The binder covers a mostly helical surface of an HD domain-containing protein from Bacillota. Two stretches of the target's sequence lay aromatic and other nonpolar side chains next to charged and polar ones, and a few loop residues complete the patch.

Target sequence: MAAWQRVIDLFRFKLRKDDRQLAESYLEEAGLFLFNQMSYADQKHAVNVGRYLLSDKIDTTGADLKLLIKAALLHDVGKVKGEIAWWNRIIVGVIRRFFPKLRQKRAKRGEAGLGHALYVDLSHPDRGAYMAQSLGIDPTVVSLIKHHHDPLNEQASLELALLQIADAKS

The starting design is a 76-residue minibinder that meets this surface with its third and fourth helices: MSEYAGLSFEELVRRAKRALKEGDAEELRRLQPFLNEEFLRRYRAGEVSKEDAADFPQILVSTFEEEERRAREAAQ

Predicted structure:
Amino acid sequence: MAAWQRVIDLFRFKLRKDDRQLAESYLEEAGLFLFNQMSYADQKHAVNVGRYLLSDKIDTTGADLKLLIKAALLHDVGKVKGEIAWWNRIIVGVIRRFFPKLRQKRAKRGEAGLGHALYVDLSHPDRGAYMAQSLGIDPTVVSLIKHHHDPLNEQASLELALLQIADAKS
Amino acid sequence: MSEYAGLSFEELVRRAKRALKEGDAEELRRLQPFLNEEFLRRYRAGEVSKEDAADFPQILVSTFEEEERRAREAAQ
């Protein structure tokens, strides 16, 4: 997904009805609670990833599509709403894409600022997996959340590979 | 029976918020299973206030971060 589309989404305040319906059709109570705690921009991104996986632009034959869509909707839940200022989200996106070693070097857990934003970006798969597991989300979905930024290897599931493709295209 | 098993949701939340402010990682770890179970029960019943619903993700994240800190220190 292009970085400026994420910037535009930061200024929108609620999901459209059809986007909300998609999330509600795949997520039960705990999952929907977690989804609703993300920012609007992150909710919209998650829905876009799910829509890509449901589209004719990608072949999902052989995947457990219900689990995959749940993972798409929940993969960024480790980004807690309000924790990171919107300008830092833009800067973090640029650093992640073009200067990934700088991200690891400058990430620093704290109360605010760019260092904390980089820390959240680096850690959100593990944070999200912990949150989902704590609330009883299906372990397969938890694993997909945990690993959605991991380099793919020969042992990676079809679902993980599809999730990463969709995340990159959205 | 654990001291946490008899506590109300409101008391569990209050203790978690206090432990966060005080940096009491061990208290957060001990509270977590009881708080999570009680939160889900009340959330399903529609009994969680907007304030508590907004605070709960941060409690989970802070507990995760404390567990990671402890794991890092134990590996030294």
């Amino acid at each position: 997904m292009a970085a400026w589309q994420r910037v535009i989404d930061l200024f929108r305040f609620k999901l459209r009805k059809d986007d909300r319906q998609l999330a509600e059709s795949y997520l039960e109570e705990a999952g929907l609670f977690l989804f609703n705690q993300m920012s609007y921009a992150d909710q919209k991104h998650a829905v876009n990833v799910g829509r890509y996986l449901l589209s004719d632009k990608i072949d999902t034959t052989g995947a457990d599509l219900k689990l995959l869509i749940k993972a798409a909707l929940l993969h960024d839940v480790g980004k807690v709403k309000g924790e990171i200022a919107w300008w830092n989200r833009i800067i973090v996106g640029v650093i992640r894409r073009f200067f990934p070693k700088l991200r690891q070097k400058r990430a620093k857990r704290g109360e605010a600022g760019l260092g904390h934003a980089l820390y959240v970006d680096l850690s959100h798969p593990d944070r999200g997996a912990y949150m989902a597991q704590s609330l009883g989300i299906d372990p397969t979905v938890v694993s997909l959340i945990k690993h959605h930024h991991d380099p793919l290897n020969e042992q990676a599931s079809l679902e993980l590979a599809l999730l990463q493709i969709a995340d990159a295209k959205s | 029976m654990s001291e946490y098993a008899g506590l109300s949701f409101e008391e569990l939340v209050r203790r978690a918020k206090r432990a966060l402010k005080e940096g009491d990682a061990e208290e957060l770890r001990r509270l977590q299973p009881f708080l999570n179970e009680e939160f889900l029960r009340r959330y399903r019943a529609g009994e969680v206030s907007k304030e508590d619903a907004a605070d709960f993700p941060q409690i989970l994240v802070s507990t995760f971060e404390e567990e990671e800190r402890r794991a890092r220190e134990a590996a030294q």

Every structure and every effect on binding described here is predicted by computation, not measured. Each variant is made from the current lead, initially the starting design, and compared with it.

The first variant swaps binder Phe39 to Lys and Gln58 to Ile. Phe39, in helix 3, rests against target Phe33, while Gln58, in helix 4, only grazes target Val80. The variant ranks far lower, and no reliable bound arrangement emerges. Replacing an aromatic partner of Phe33 with a charge is a plausible cause, though the two swaps are not separated.

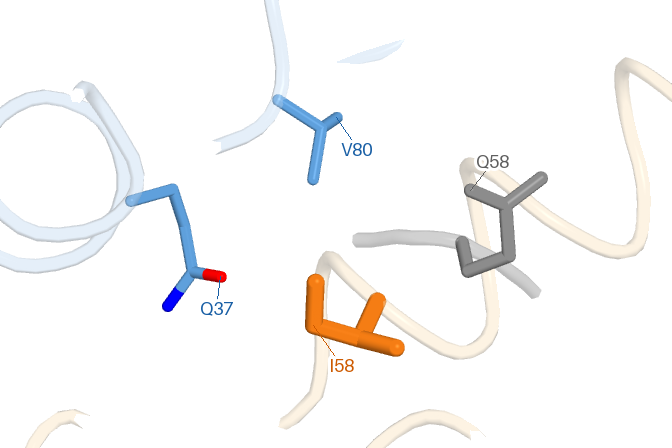
Gln58 to Ile near target Gln37 and Val80, with the old side chain gray, the new one orange and target residues blue. Here and below, any dashes link polar atoms that lie close in one sampled model; only those that persist from model to model count as bonds in the text.

In helix 3, Gln32 hydrogen-bonds to target Tyr130 and Asn36 lightly touches target Ser134. With Gln32 to Arg and Asn36 to Asp, predicted affinity is much lower, and the binder's placement becomes uncertain. These neutral target hydroxyls may offer too little compensation for stripping water from charged side chains.

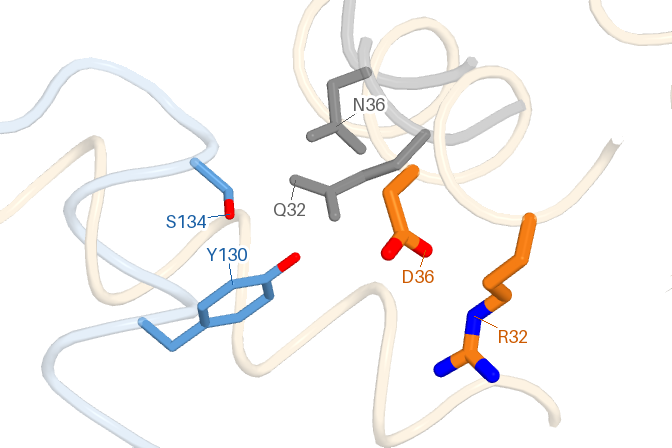
Gln32 to Arg and Asn36 to Asp, laid onto the earlier pose beside target Tyr130 and Ser134.

Phe56 to Leu and Leu60 to Pro alter two nonpolar contacts of helix 4, the first with target Phe33 and Leu135, the second with Met131. This pair ranks far below the current lead and yields no dependable complex. Proline lacks the backbone hydrogen needed in mid-helix, so distortion is likely, although the lost ring may also matter.

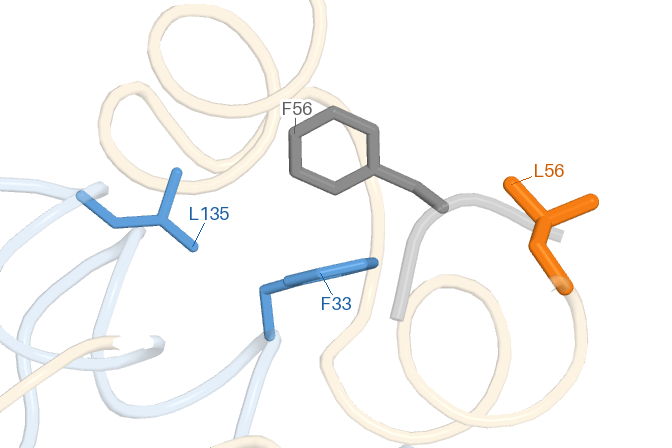
Phe56 to Leu, overlaid on the earlier pose with target Phe33 and Leu135.

Next come Arg30 to Glu and Glu65 to Ala. Arg30, in helix 3, has no lasting target contact. Glu65, in helix 4, forms salt bridges with target Arg109 and Arg127 and a hydrogen bond with Tyr119, and also lies close to the like-charged Glu83. The variant ranks far higher and becomes the current lead.

Glu30 makes no steady contact either, and Ala65 just brushes Tyr119. Binder Glu68 now hydrogen-bonds to that tyrosine, binder Asn36 settles against target Ser134, and Gln32 loses its bond to Tyr130. Relief of the repulsion from Glu83 may outweigh the lost salt bridges, but a contribution from position 30 cannot be excluded.

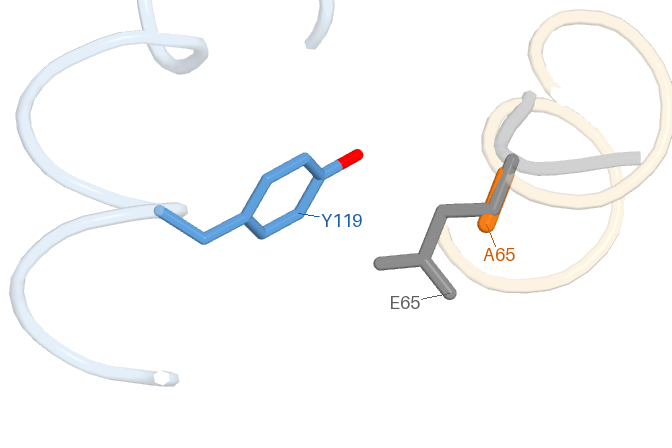
Glu65 to Ala beside target Tyr119, with the old binder laid onto the new pose.

Binder Arg44 makes a salt bridge with target Glu29, and Thr63 skims target Tyr130. Swapping Arg44 to Gln and Thr63 to Arg lowers predicted affinity sharply and leaves the binding geometry unresolved. Losing the positive charge near Glu29 could be responsible, as could crowding Tyr130 with a long arginine.

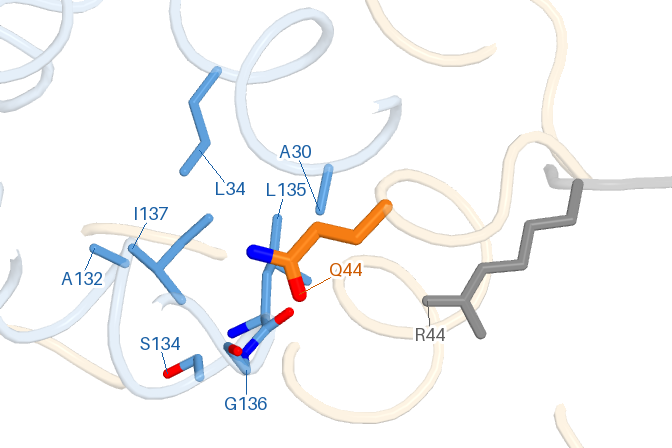
Arg44 to Gln on the earlier pose, with target residues including Ala30, Leu34 and Leu135.

Another variant combines Gln32 to Phe with Glu68 to Asp. In the current lead, Gln32 has only slight contact with target Tyr130, while Glu68 lies against Tyr119 and hydrogen-bonds to it. The result ranks much lower, without a trustworthy model of the complex. Aspartate keeps the charge but may be too short for that bond, and phenylalanine may fit poorly at position 32.

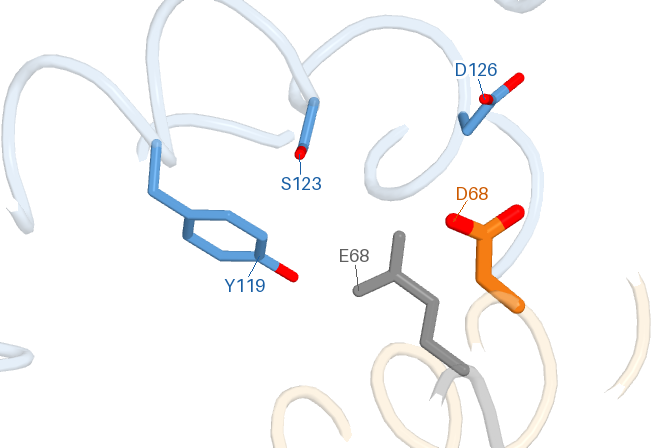
Glu68 to Asp, superimposed on the earlier pose near target Tyr119, Ser123 and Asp126.

Lys50 to Asp and Thr63 to Ala both fall in helix 4, where Lys50 has no stable target partner and Thr63 hardly reaches target Tyr130. Predicted affinity is about the same, and neither swap is kept. Ala63 sits against Tyr130 and binder Leu60 gains contact with target Leu135, while binder Asn36 loses its packing against Ser134. These small gains and losses may cancel.

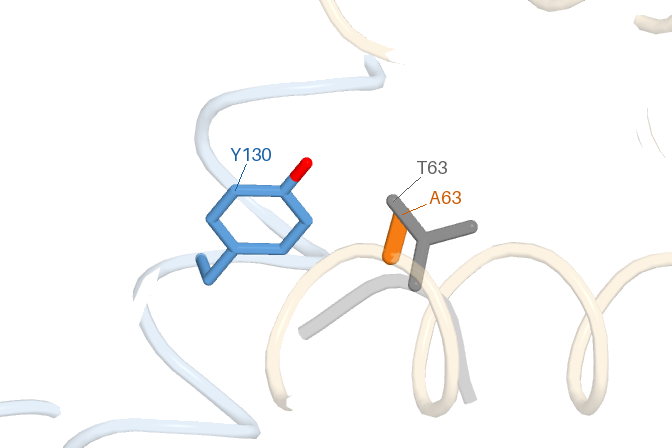
Thr63 to Ala next to target Tyr130.

Leu60 to Val and Glu68 to Lys change the binder's contacts with target Met131 and Tyr119, respectively. The variant ranks far lower and cannot be placed with confidence. Valine is shorter than leucine and less suited to a helix, and lysine cannot accept a hydrogen bond from tyrosine, so either swap could explain the drop.

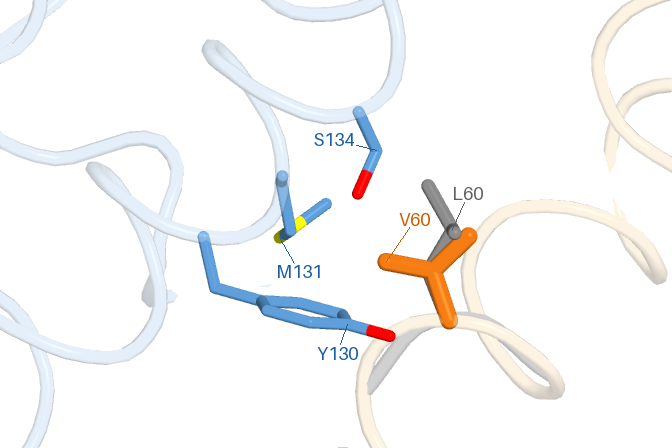
Leu60 to Val, laid onto the earlier pose by target Tyr130, Met131 and Ser134.

Binder Phe56 lies against target Phe33 and Leu135, and its neighbor Pro57 against Phe33 and Gln37. With Phe56 to Gln and Pro57 to Thr, predicted affinity is much higher, and both swaps enter the current lead.

The binder shifts on the target. Gln56 still touches Phe33, and Thr57 meets Gln37 and Val80. Binder Leu60 moves from Met131 to Leu135, and binder Tyr43 gains a hydrogen bond to the target's Asn36. Removing proline may let helix 4 seat more favorably, with Leu60 covering the Leu135 surface that Phe56 leaves, but neither swap is tested alone.

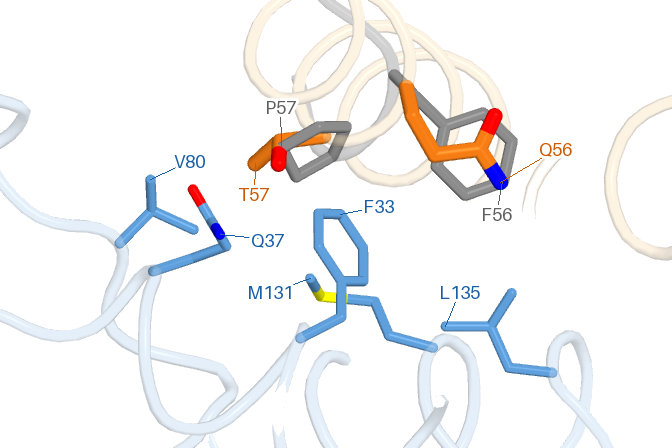
Pro57 to Thr and Phe56 to Gln among target Phe33, Gln37, Val80, Met131 and Leu135.

Phe39 to Tyr adds a hydroxyl to the ring facing target Phe33, and Glu68 to Ser shortens the side chain bonded to target Tyr119. Together they rank far below the current lead, and no clear binding mode is found. Serine probably cannot span the distance to Tyr119, and the added hydroxyl may be costly to bury.

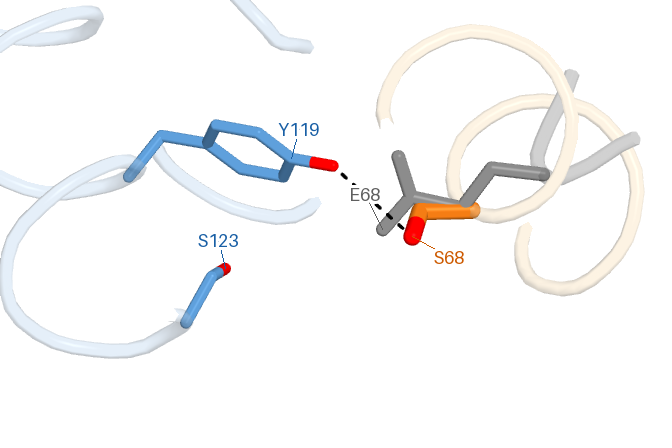
Glu68 to Ser near target Tyr119 and Ser123.

A broader variant carries Phe39 to Trp, Leu60 to Phe, Phe64 to His and Glu68 to Asp. On the target, Phe39 touches Phe33, Leu60 touches Leu135, Phe64 lies across Asp126, Arg127 and Tyr130, and Glu68 bonds to Tyr119. Predicted affinity is far lower, and the modelled complex is unreliable. Extra bulk at 39 and 60, a more polar ring at 64 and a shorter acid at 68 are all possible causes.

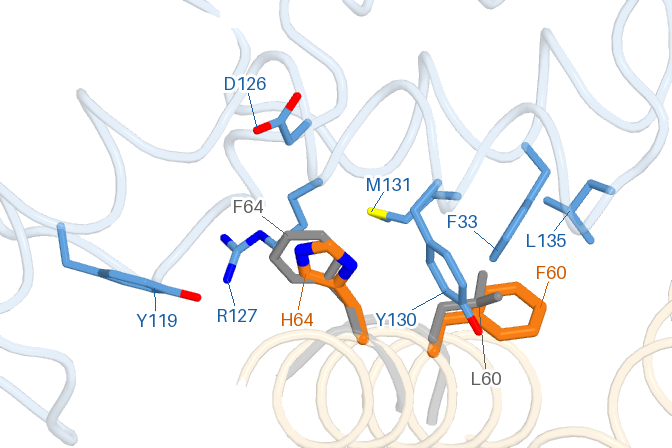
Phe64 to His and Leu60 to Phe on the earlier pose, with target residues including Asp126, Arg127, Tyr130 and Leu135.

Leu40, in helix 3, nestles against target Ala30 and Leu135. Leu40 to Tyr is paired with Glu68 to Leu, at the contact with target Tyr119. The variant ranks much lower, with no well-defined position on the target. Tyrosine may be too large for the space at 40, and leucine at 68 has no side-chain group for a hydrogen bond.

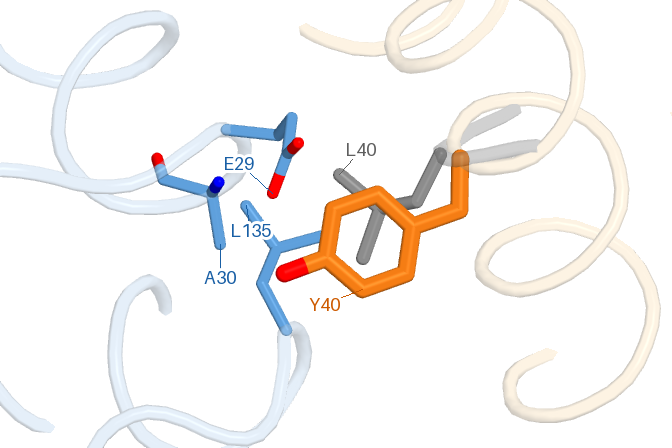
Leu40 to Tyr, overlaid on the earlier pose near target Glu29, Ala30 and Leu135.

In the current lead, Gln32 again hydrogen-bonds to target Tyr130, while binder Asn36 bonds to the backbone of target Ser134 and touches Leu135. Gln32 to Met with Asn36 to Ser leaves the rank essentially unchanged, and the pair is not carried forward. Ser36 preserves both of the asparagine's interactions, whereas Met32 only grazes Tyr130 and Ser134. The hydrogen bond from position 32 thus appears dispensable.

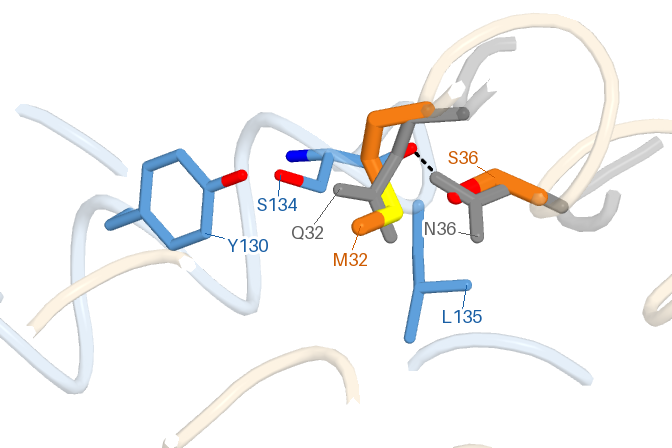
Asn36 to Ser and Gln32 to Met beside target Tyr130, Ser134 and Leu135.

Leu40 to Met and Tyr43 to Lys affect adjacent turns of helix 3. Leu40 contacts target Ala30 and Leu135, and Tyr43 leans on target Glu29 and Phe33 while bonding to the target's Asn36. Predicted affinity falls steeply, and the binder finds no convincing fit. Two flexible chains may be poor substitutes for the defined shapes of a branched leucine and an aromatic ring.

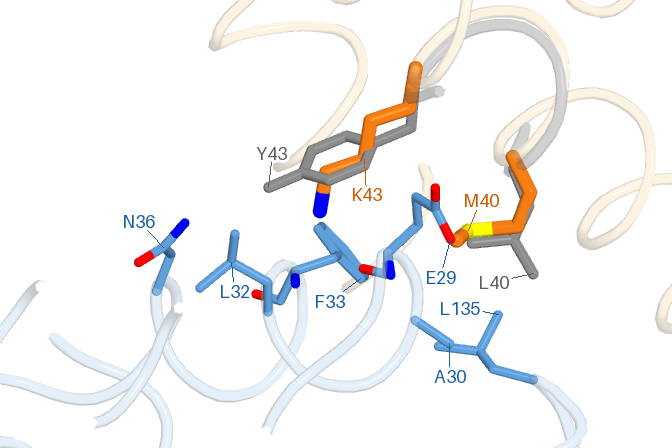
Tyr43 to Lys and Leu40 to Met on the earlier pose, with target residues including Glu29, Ala30, Phe33, Asn36 and Leu135.

Arg44 to Lys, Val61 to Met, Ser62 to Asp and Thr63 to Ala come as one variant. Beforehand, Arg44 forms its salt bridge with target Glu29, Val61 touches target Arg127 and Met131, Ser62 has no steady partner, and Thr63 rests on target Tyr130. The variant ranks higher and becomes the current lead.

Lys44 stays against Glu29 without the salt bridge. Met61 keeps Arg127 and trades Met131 for target Val80, and Asp62 just reaches target Arg109. Ala63 remains on Tyr130, now joined by binder Glu67. Methionine's reach and an acid near Arg109 may both help, though the credit cannot be divided among the four swaps.

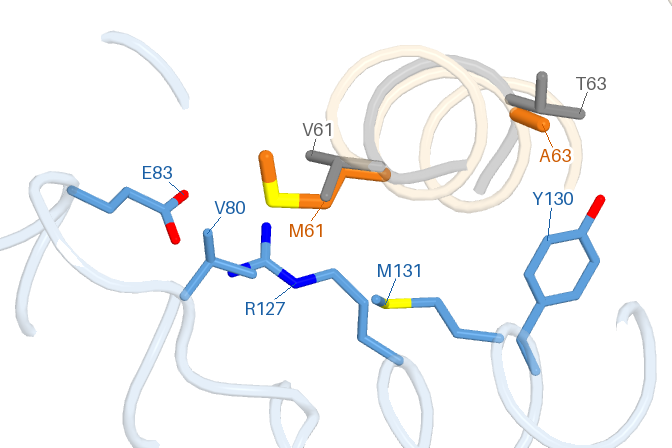
Val61 to Met and Thr63 to Ala among target Val80, Glu83, Arg127, Tyr130 and Met131.

This last variant is the best overall and ranks far above the starting design. It carries Glu30, Lys44, Gln56, Thr57, Met61, Asp62, Ala63 and Ala65, and its interface is predicted with confidence.

Final sequence: MSEYAGLSFEELVRRAKRALKEGDAEELRELQPFLNEEFLRRYKAGEVSKEDAADQTQILMDAFAEEERRAREAAQ

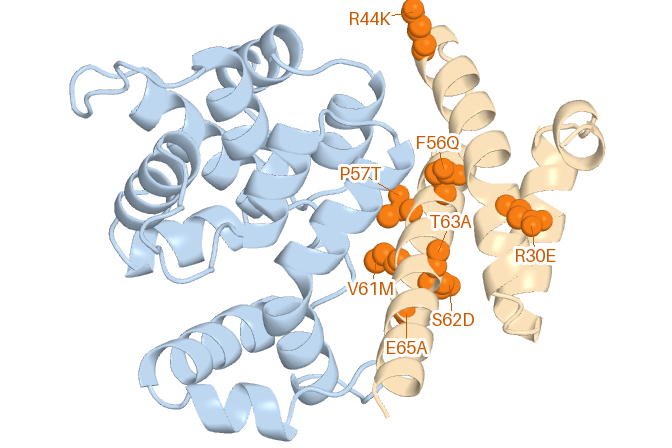
The whole final complex, with the target pale blue, the binder pale orange and side chains that differ from the start as orange spheres.

The predictions favor a binder with a closely fitted nonpolar center: Phe39 and Tyr43 against target Phe33, Leu40 and Leu60 against target Leu135, and Phe64 across target Asp126, Arg127 and Tyr130. Around it they favor a small neutral hydrogen-bonding residue at 36 for the backbone of target Ser134, a positive side chain at 44 near target Glu29, and glutamate at 68 for target Tyr119. Along helix 4, the higher-ranking combinations include Gln56 with Thr57, methionine at 61, and alanine in place of the acid at 65 near target Glu83. Positions 32 and 63 tolerate methionine and alanine, respectively.

The predictions argue against proline in the contacting part of helix 4, against reshaping the side chains at 39, 40 and 60, and against replacing Glu68, since every variant that does so ranks far lower. Because all the swaps come in groups, these preferences are inferred from combinations and are not established for any single position.